# Reading a nanobody interface with a DUF3221 protein, one mutant at a time

The target is a DUF3221 domain-containing protein from Bacillaceae, possibly just one domain of it, and the binder is a 121-residue nanobody. Every structure and binding outcome here is a computational estimate, and none has been measured.

Target sequence: MKKKYNLLLILFISSLLFACNTEDVKSIDEREVYVTFRGTIAKMITDDRAIVHWEEGGRTHRILVDLSVNSAVTFQVGDEVVVGYDGEIKESDPAQINTLSVELVD

Starting nanobody: DVQLQESGGGSVQAGGSLTLSCTASGLISRILLMGWYRQAPGKERELIATIFSDGTPIYKDSVQGRFIITRDNTGDNTKSTVTLQMNRLKPEDTAVYYCNTDDLITGKETWGQGTRVTVSS

The two are predicted to dock like this:
């Protein structure tokens, strides 16, 4: 009966599409989406978010950073950090980024 | 200086809703972070909801999905009003709620006088 095979064909096609999509997504993350800056934690916000001050060219940039990406470290105001993100900055003040990494600077 | 006018609060049964309001006026043409802290008896004051000048909210996880903060910057550089809609209130939400503004350039904070919220079981 044609109806039984049509359901099986739909399931097979869906599986193939998932596999192909997974491989395409990985290639983007390897080379061009990781940028860093060095800053100082200026204000703790709730639930491991913080405002980090990035001093550049005599200006203070205020960046909202997700500290939970590095849960092994207890961060506090005054810590100097290196913050990694995907190169995209949402224009606001504080500016918003997709935080990829945060490391203490000793 | 910044002046704060708080309103709302009161007593409700668990599961009820309340709305808090806070209007900031004065030197508010600068970038301000506005929101609410709360302090329960015997506990430290905690930030529960804050909102950027562009309307982007940040919530403490314990109130996420129940509380809604919004910001209206009408009055062109003279007033900002934030509203906290508190839904599905629980007895552990009982606290004094303080409006706070933070001038992110200077770090100067302004605090409201506090608004009591009581949630009975």
């Amino acid at each position: 009966m044609k109806k039984k095979y049509n359901l099986l064909l739909i399931l097979f096609i869906s599986s193939l599409l998932f596999a192909c999509n997974t491989e395409d997504v990985k290639s983007i993350d390897e080379r061009e989406v990781y940028v860093t800056f060095r800053g100082t934690i200026a204000k703790m916000i709730t639930d491991d978010r913080a405002i980090v001050h990035w001093e550049e060219g005599g200006r203070t940039h205020r960046i909202l950073v997700d500290l939970s990406v590095n849960s092994a470290v207890t961060f506090q105001v005054g810590d100097e950090v290196v913050v990694g993100y995907d190169g995209e900055i949402k224009e606001s003040d504080p500016a918003q980024i997709n935080t990829l990494s945060v490391e203490l600077v000793d | 200086d910044v002046q704060l006018q708080e309103s709302g609060g009161g007593s409700v049964q668990a599961g009820g809703s309340l709305t808090l309001s806070c209007t900031a006026s004065g030197l508010i043409s600068r970038i301000l972070l506005m929101g609410w802290y709360r302090q329960a008896p015997g506990k430290e004051r905690e930030l529960i909801a804050t909102i950027f000048s562009d309307g982007t909210p940040i919530y403490k996880d314990s109130v996420q999905g129940r509380f809604i903060i919004t910001r209206d910057n009408t009055g062109d550089n003279t007033k900002s009003t934030v509203t906290l809609q508190m839904n599905r209130l629980k007895p552990e939400d009982t606290a004094v709620y303080y409006c706070n503004t933070d001038d992110l350039i200077t770090g100067k904070e302004t605090w409201g006088q506090g608004t009591r919220v009581t949630v009975s079981s």

Numbering runs sequentially along each chain, without an antibody scheme.

The starting design sits across a group of target strands and their neighboring loops. In CDR2, Phe52 rests on target Pro94 and Gln96, and Ile58 on target Ile45 and Leu64. In CDR3, Leu104 lies against target Ile51, Arg62 and Pro94, while Asp102 and Glu109 form salt bridges with target Lys43. The framework takes part too, with Leu47 on target Ile45, and Lys60 and Asp61 at target Asp47.

Each mutant is compared with the baseline, meaning the best design so far.

## 1. F52N and I58G

These CDR2 substitutions remove Phe52 from target Pro94 and Gln96, and Ile58 from target Ile45 and Leu64. Predicted binding after the pair is much weaker.

No reliable bound structure emerges. A small amide and a glycine probably leave too little nonpolar surface, though the blame can't be divided between them.

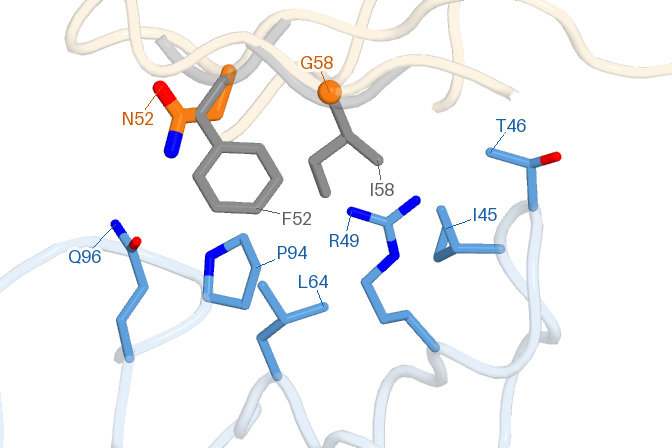
F52N and I58G overlaid on the baseline pose near target Ile45, Leu64, Pro94 and Gln96, with old side chains gray, new ones orange and target residues blue. Only one of the repeated predictions is pictured each time, with dashes for its possible hydrogen bonds; the text counts only contacts that most of the models share.

## 2. L33Y

Leu33 in CDR1 only grazes target Lys43, Ile45 and Ile51. The model's verdict on L33Y is severely impaired binding.

The mutant has no dependable pose. A light contact need not mean spare room, and tyrosine's rigid ring may not fit here. Leucine stays.

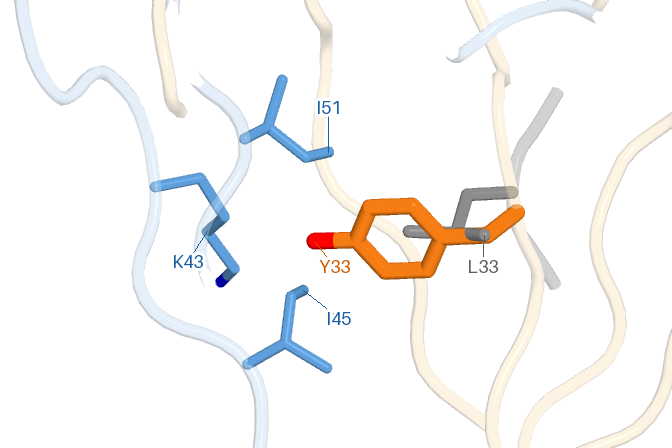
L33Y beside target Lys43, Ile45 and Ile51.

## 3. F52E

This time Phe52, the CDR2 ring on target Pro94 and Gln96, changes alone. Introducing F52E sharply decreases predicted affinity.

The nanobody can't be placed with any certainty. Glutamate likely gives up ring packing against the proline while bringing a charge close to target Asp93. Phenylalanine is kept.

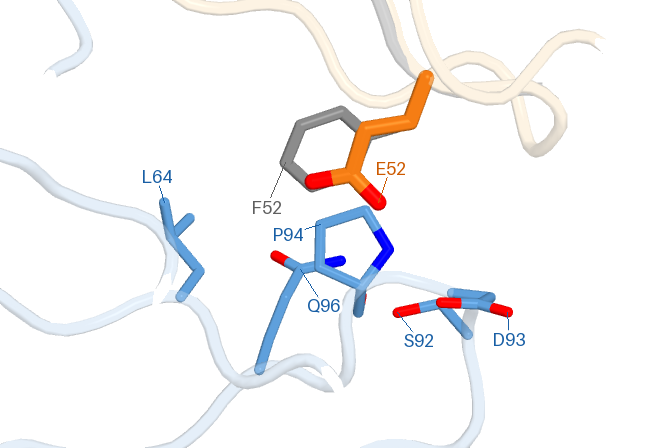
F52E overlaid on the baseline pose, with target Leu64, Asp93, Pro94 and Gln96.

## 4. L32W and D54E

Leu32 in CDR1 has no consistent target contact, and Asp54 in CDR2 just brushes target Ser92. With L32W and D54E, the modelled association seems to improve, so this becomes the baseline.

Glu54 hydrogen-bonds to target Gln96, plausibly thanks to its extra methylene, while Trp32 finds no stable partner in this model. Binder Leu33 settles onto target Lys43 and Ile45, and Phe52 trades Gln96 for Ile45, although the salt bridge from binder Lys60 to target Asp47 drops out. Neither substitution can be credited separately.

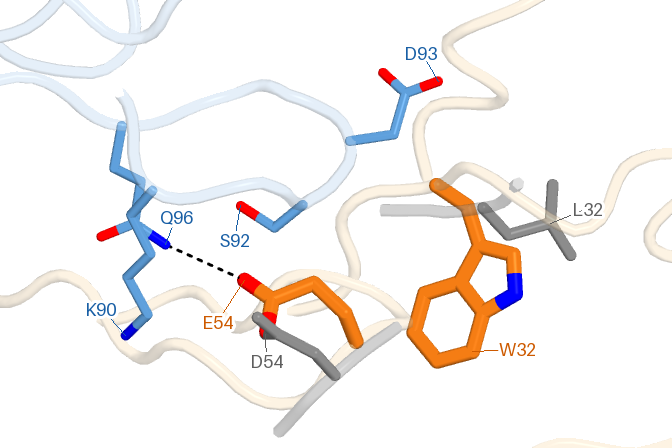
D54E and L32W, with target Lys90, Ser92, Asp93 and Gln96.

## 5. L104I

In the baseline, CDR3's Leu104 leans on target Ile51. For binding, L104I is predicted to be detrimental.

Ile104 lies against target Arg62 instead. Binder Trp32 picks up Ile51 and Arg62, but Leu33 and Phe52 both lose target Ile45. Since the isomers are similarly hydrophobic, shape is the likely issue, with branching near the backbone shifting the fit. Leucine remains.

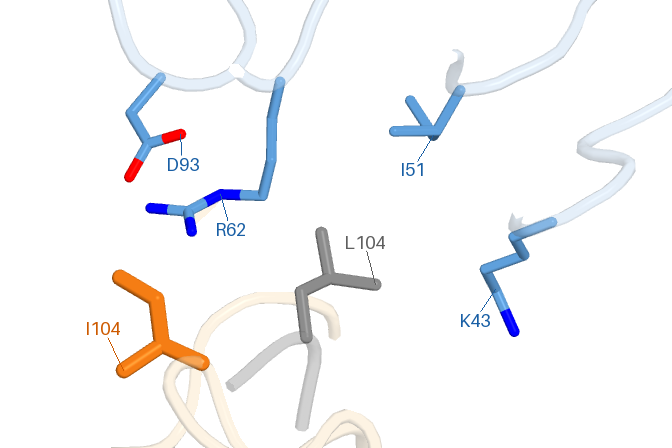
L104I among target Lys43, Ile51, Arg62 and Asp93.

## 6. T56S and I58Y

In CDR2, Thr56 hydrogen-bonds to target Gln96, and Ile58 covers target Ile45 and Leu64. Binding after T56S and I58Y is computed to be far weaker.

There is no trustworthy pose to inspect. Serine keeps a hydroxyl, so I suspect the bulky tyrosine more, but the pair doesn't establish that. Both are dropped.

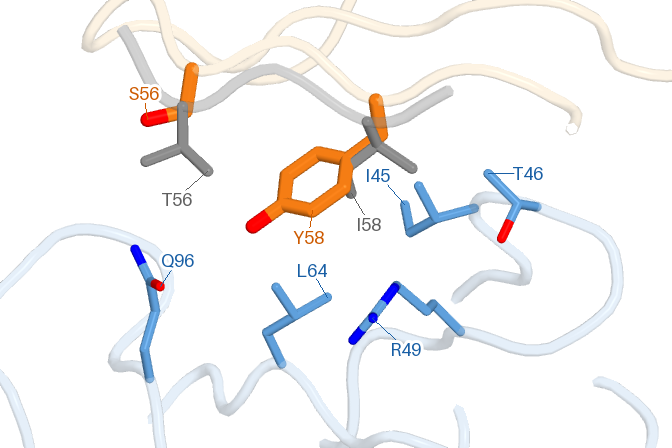
I58Y and T56S near target Ile45, Arg49, Leu64 and Gln96.

## 7. I31P and L33N

Within CDR1, Ile31 touches target Asp93, and Leu33 now sits on target Lys43 and Ile45. The model reports impaired binding for I31P with L33N, so the baseline stands.

The bound arrangement is uncertain. Proline restricts the backbone, and asparagine puts a polar group where leucine offered nonpolar packing. Either could be responsible.

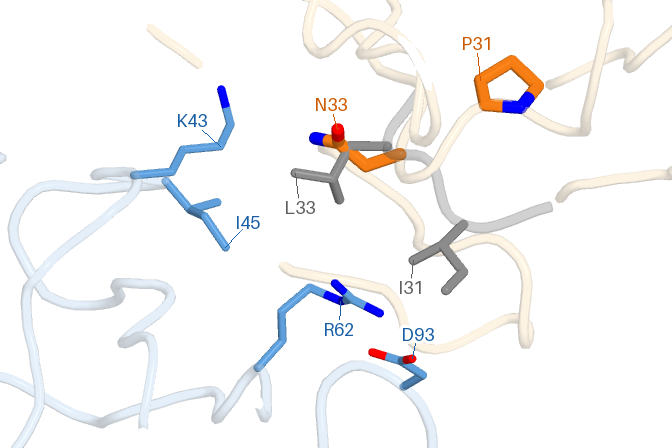
I31P and L33N overlaid on the baseline pose, with target Lys43, Ile45, Arg62 and Asp93.

## 8. I58V

This substitution trims one carbon from Ile58, the CDR2 side chain spanning target Ile45 and Leu64. Introducing I58V lowers the expected affinity.

Val58 holds Ile45 but no longer reaches Leu64, and binder Leu33 and Phe52 also come off Ile45. New contacts from binder Leu47 to target Thr46 evidently don't compensate. Isoleucine stays and appears to be the size this patch takes, which also fits the glycine and tyrosine mutants.

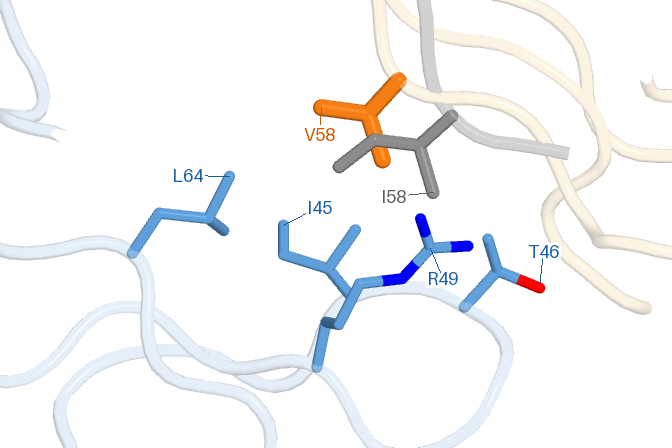
I58V facing target Ile45, Thr46, Arg49 and Leu64.

## 9. T56Y and G107E

Thr56 in CDR2 has its hydrogen bond to target Gln96, while Gly107 in CDR3 makes no lasting contact. With T56Y and G107E, association seems to improve in the prediction, and both join the baseline.

Tyr56 keeps a hydrogen bond to Gln96 and also packs against it, whereas Glu107 only skims target His53. Binder Glu54 gains a hydrogen bond to the backbone of target Asp93, and Leu47 gains one with target Thr46. The larger surface at 56 may help, but the two substitutions aren't separated here.

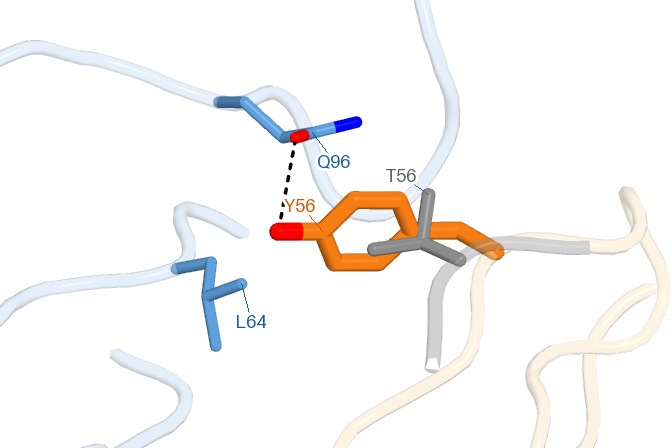
T56Y next to target Leu64 and Gln96.

## 10. I105R

Ile105 in CDR3 has no regular partner on the target. I105R is predicted to be highly detrimental to binding.

Arg105 ends up near target Arg62, and repulsion between the positive charges is the likely cost. Hydrogen bonds from binder Tyr56 to target Gln96 and from Leu47 to target Thr46 also disappear. Isoleucine is retained.

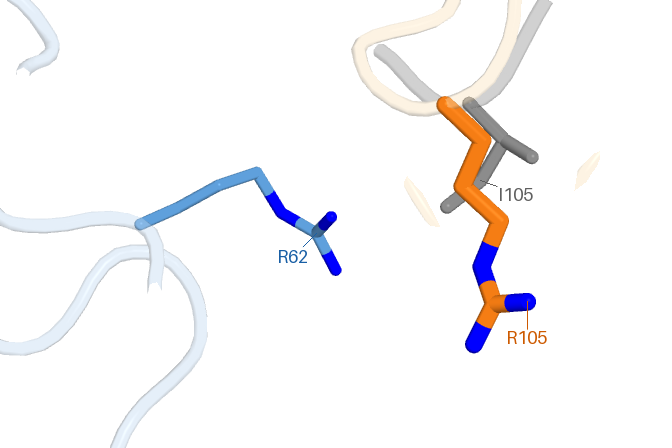
I105R and target Arg62.

## 11. E54D and L104D

Glu54 in CDR2 touches target Ser92 and hydrogen-bonds to the Asp93 backbone, while Leu104 in CDR3 rests on target Ile51 and Pro94. Modelled binding after E54D and L104D is weaker, and neither is kept.

Asp104 does form a salt bridge with target Arg62, but gives up leucine's packing, and the shorter Asp54 hardly reaches Ser92 or Asp93. The new ion pair apparently can't repay the combined losses.

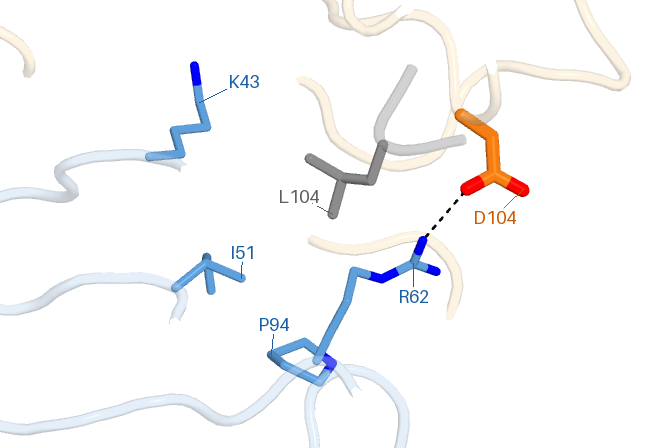
L104D with target Lys43, Ile51, Arg62 and Pro94.

## 12. S29Y

Ser29 in CDR1 makes no persistent contact with the target. For S29Y, the model gives badly impaired binding, so serine stays.

Tyr29 doesn't engage the target either, yet binder Leu104 loses target Pro94, and Leu47 loses its hydrogen bond with target Thr46. A change in loop shape is possible, but the contacts don't explain so large a drop.

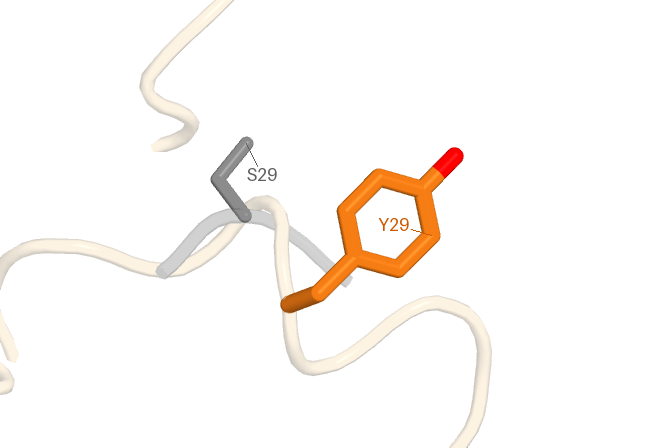
S29Y, with no target residue close enough to draw.

## 13. P57I

Pro57 in CDR2 likewise has no steady contact, though both its neighbors do. Introducing P57I increases predicted affinity, making this the new baseline.

Ile57 stays clear of the target too. The gains are at binder Trp32, which now packs against target Ile51 and Arg62 and hydrogen-bonds to the Asp93 backbone, while other contacts, including Phe52 on target Leu64, fade. Releasing proline's backbone constraint may let the nanobody seat differently, though that link is a guess.

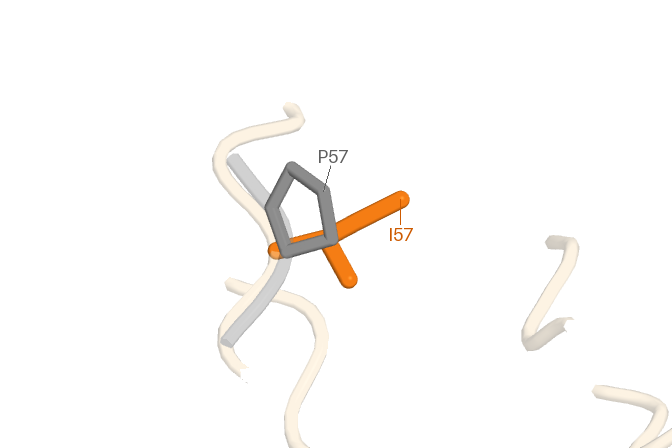
P57I, with no target residue within drawing range.

## 14. E107Q

In this baseline, CDR3's Glu107 hydrogen-bonds to target His53 and forms a salt bridge with target Arg62. With E107Q, the computed association seems to deteriorate sharply.

Gln107 still lies against both residues, but the hydrogen bond and salt bridge are gone. Glutamine is almost the same size, so this points strongly to the negative charge. Glutamate stays.

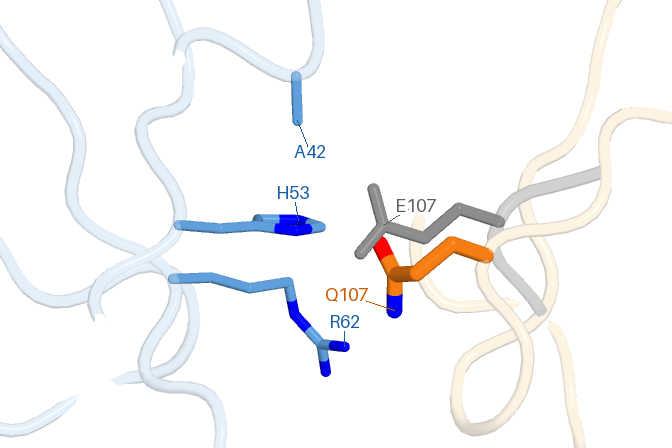
E107Q beside target Ala42, His53 and Arg62.

## 15. Y56M

Tyr56 in CDR2 now packs against target Leu64 and Gln96. For binding, Y56M is predicted to be beneficial, and it enters the baseline.

Met56 keeps both partners and adds target Pro94. A flexible, nonpolar chain probably follows this surface better than a rigid ring, and the hydroxyl shared by threonine and tyrosine looks dispensable.

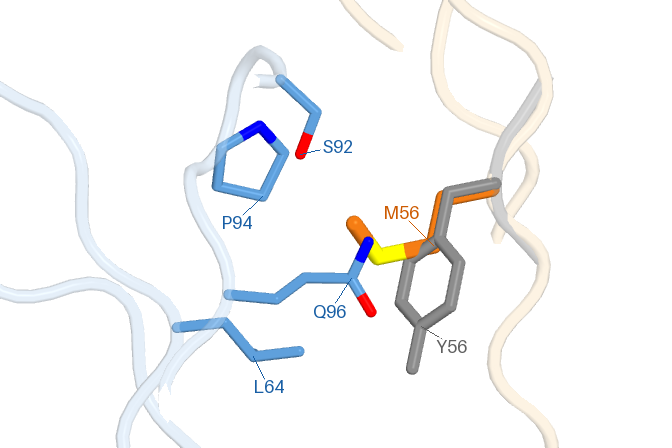
Y56M among target Leu64, Ser92, Pro94 and Gln96.

## 16. W32L and E107G

These substitutions restore two starting residues. Trp32 in CDR1 covers target Ile51, Arg62, Asp93 and Pro94 and hydrogen-bonds to Asp93, while Glu107 in CDR3 engages target His53 and Arg62. Predicted binding after W32L and E107G is much weaker, so both are rejected.

Leu32 keeps only Arg62, and Gly107 loses hold of the target. The lost ring surface probably matters, but E107Q was already very costly alone, so tryptophan's share is unresolved.

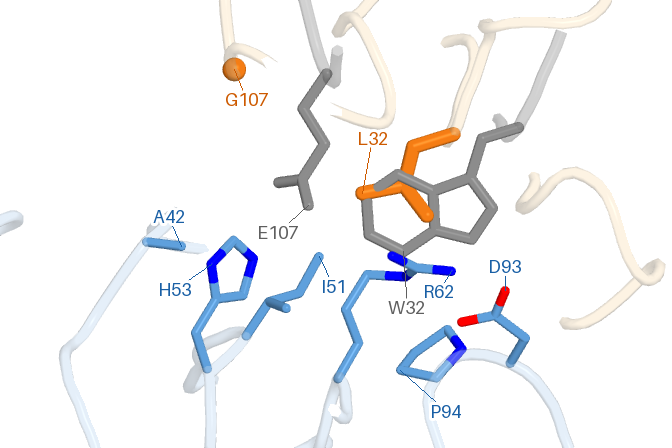
W32L and E107G, with target Ile51, His53, Arg62, Asp93 and Pro94.

## The best design and what the target favors

Mutant 15 is the best overall, carrying L32W, D54E, T56M, P57I and G107E. Its interface is modelled with confidence, and its predicted binding is far better than the starting design's.

Final nanobody: DVQLQESGGGSVQAGGSLTLSCTASGLISRIWLMGWYRQAPGKERELIATIFSEGMIIYKDSVQGRFIITRDNTGDNTKSTVTLQMNRLKPEDTAVYYCNTDDLITEKETWGQGTRVTVSS

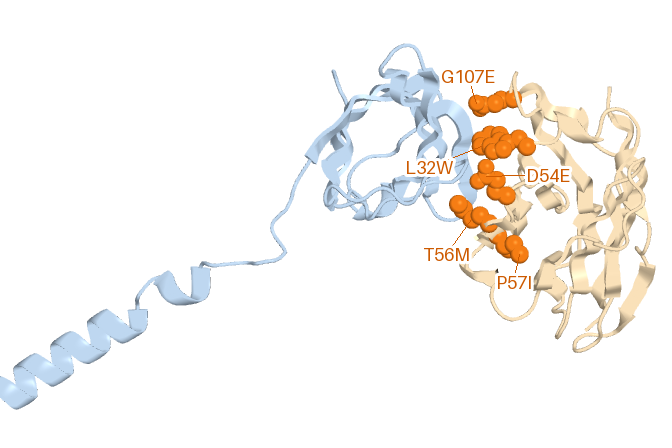
The whole final complex, with the target pale blue, the binder pale orange and side chains that differ from the start as orange spheres.

The predictions favor closely fitted nonpolar side chains over target Ile45, Ile51, Leu64 and Pro94: an aromatic Phe52, a flexible Met56 and a full-length Ile58. Leucine fares best among the residues tried at binder positions 33 and 104. Binder Trp32 and Glu54 supply packing and hydrogen bonds along the target's Ser92 to Pro94 loop, though neither is tested alone, and isoleucine beats proline at 57, apparently indirectly.

For charge, the clearest preference is an acid at binder position 107, facing target His53 and Arg62. Binder Asp102 and Glu109 pair with target Lys43, and Lys60 with target Asp47, but their importance is untested.

The predictions argue against arginine at binder position 105 near target Arg62, a neutral amide at 107, an acid at 52, a shorter side chain at 58, and tyrosine at 29 or 33. Positions that seem to touch nothing still deserve care, since changing them can move the modelled binding either way.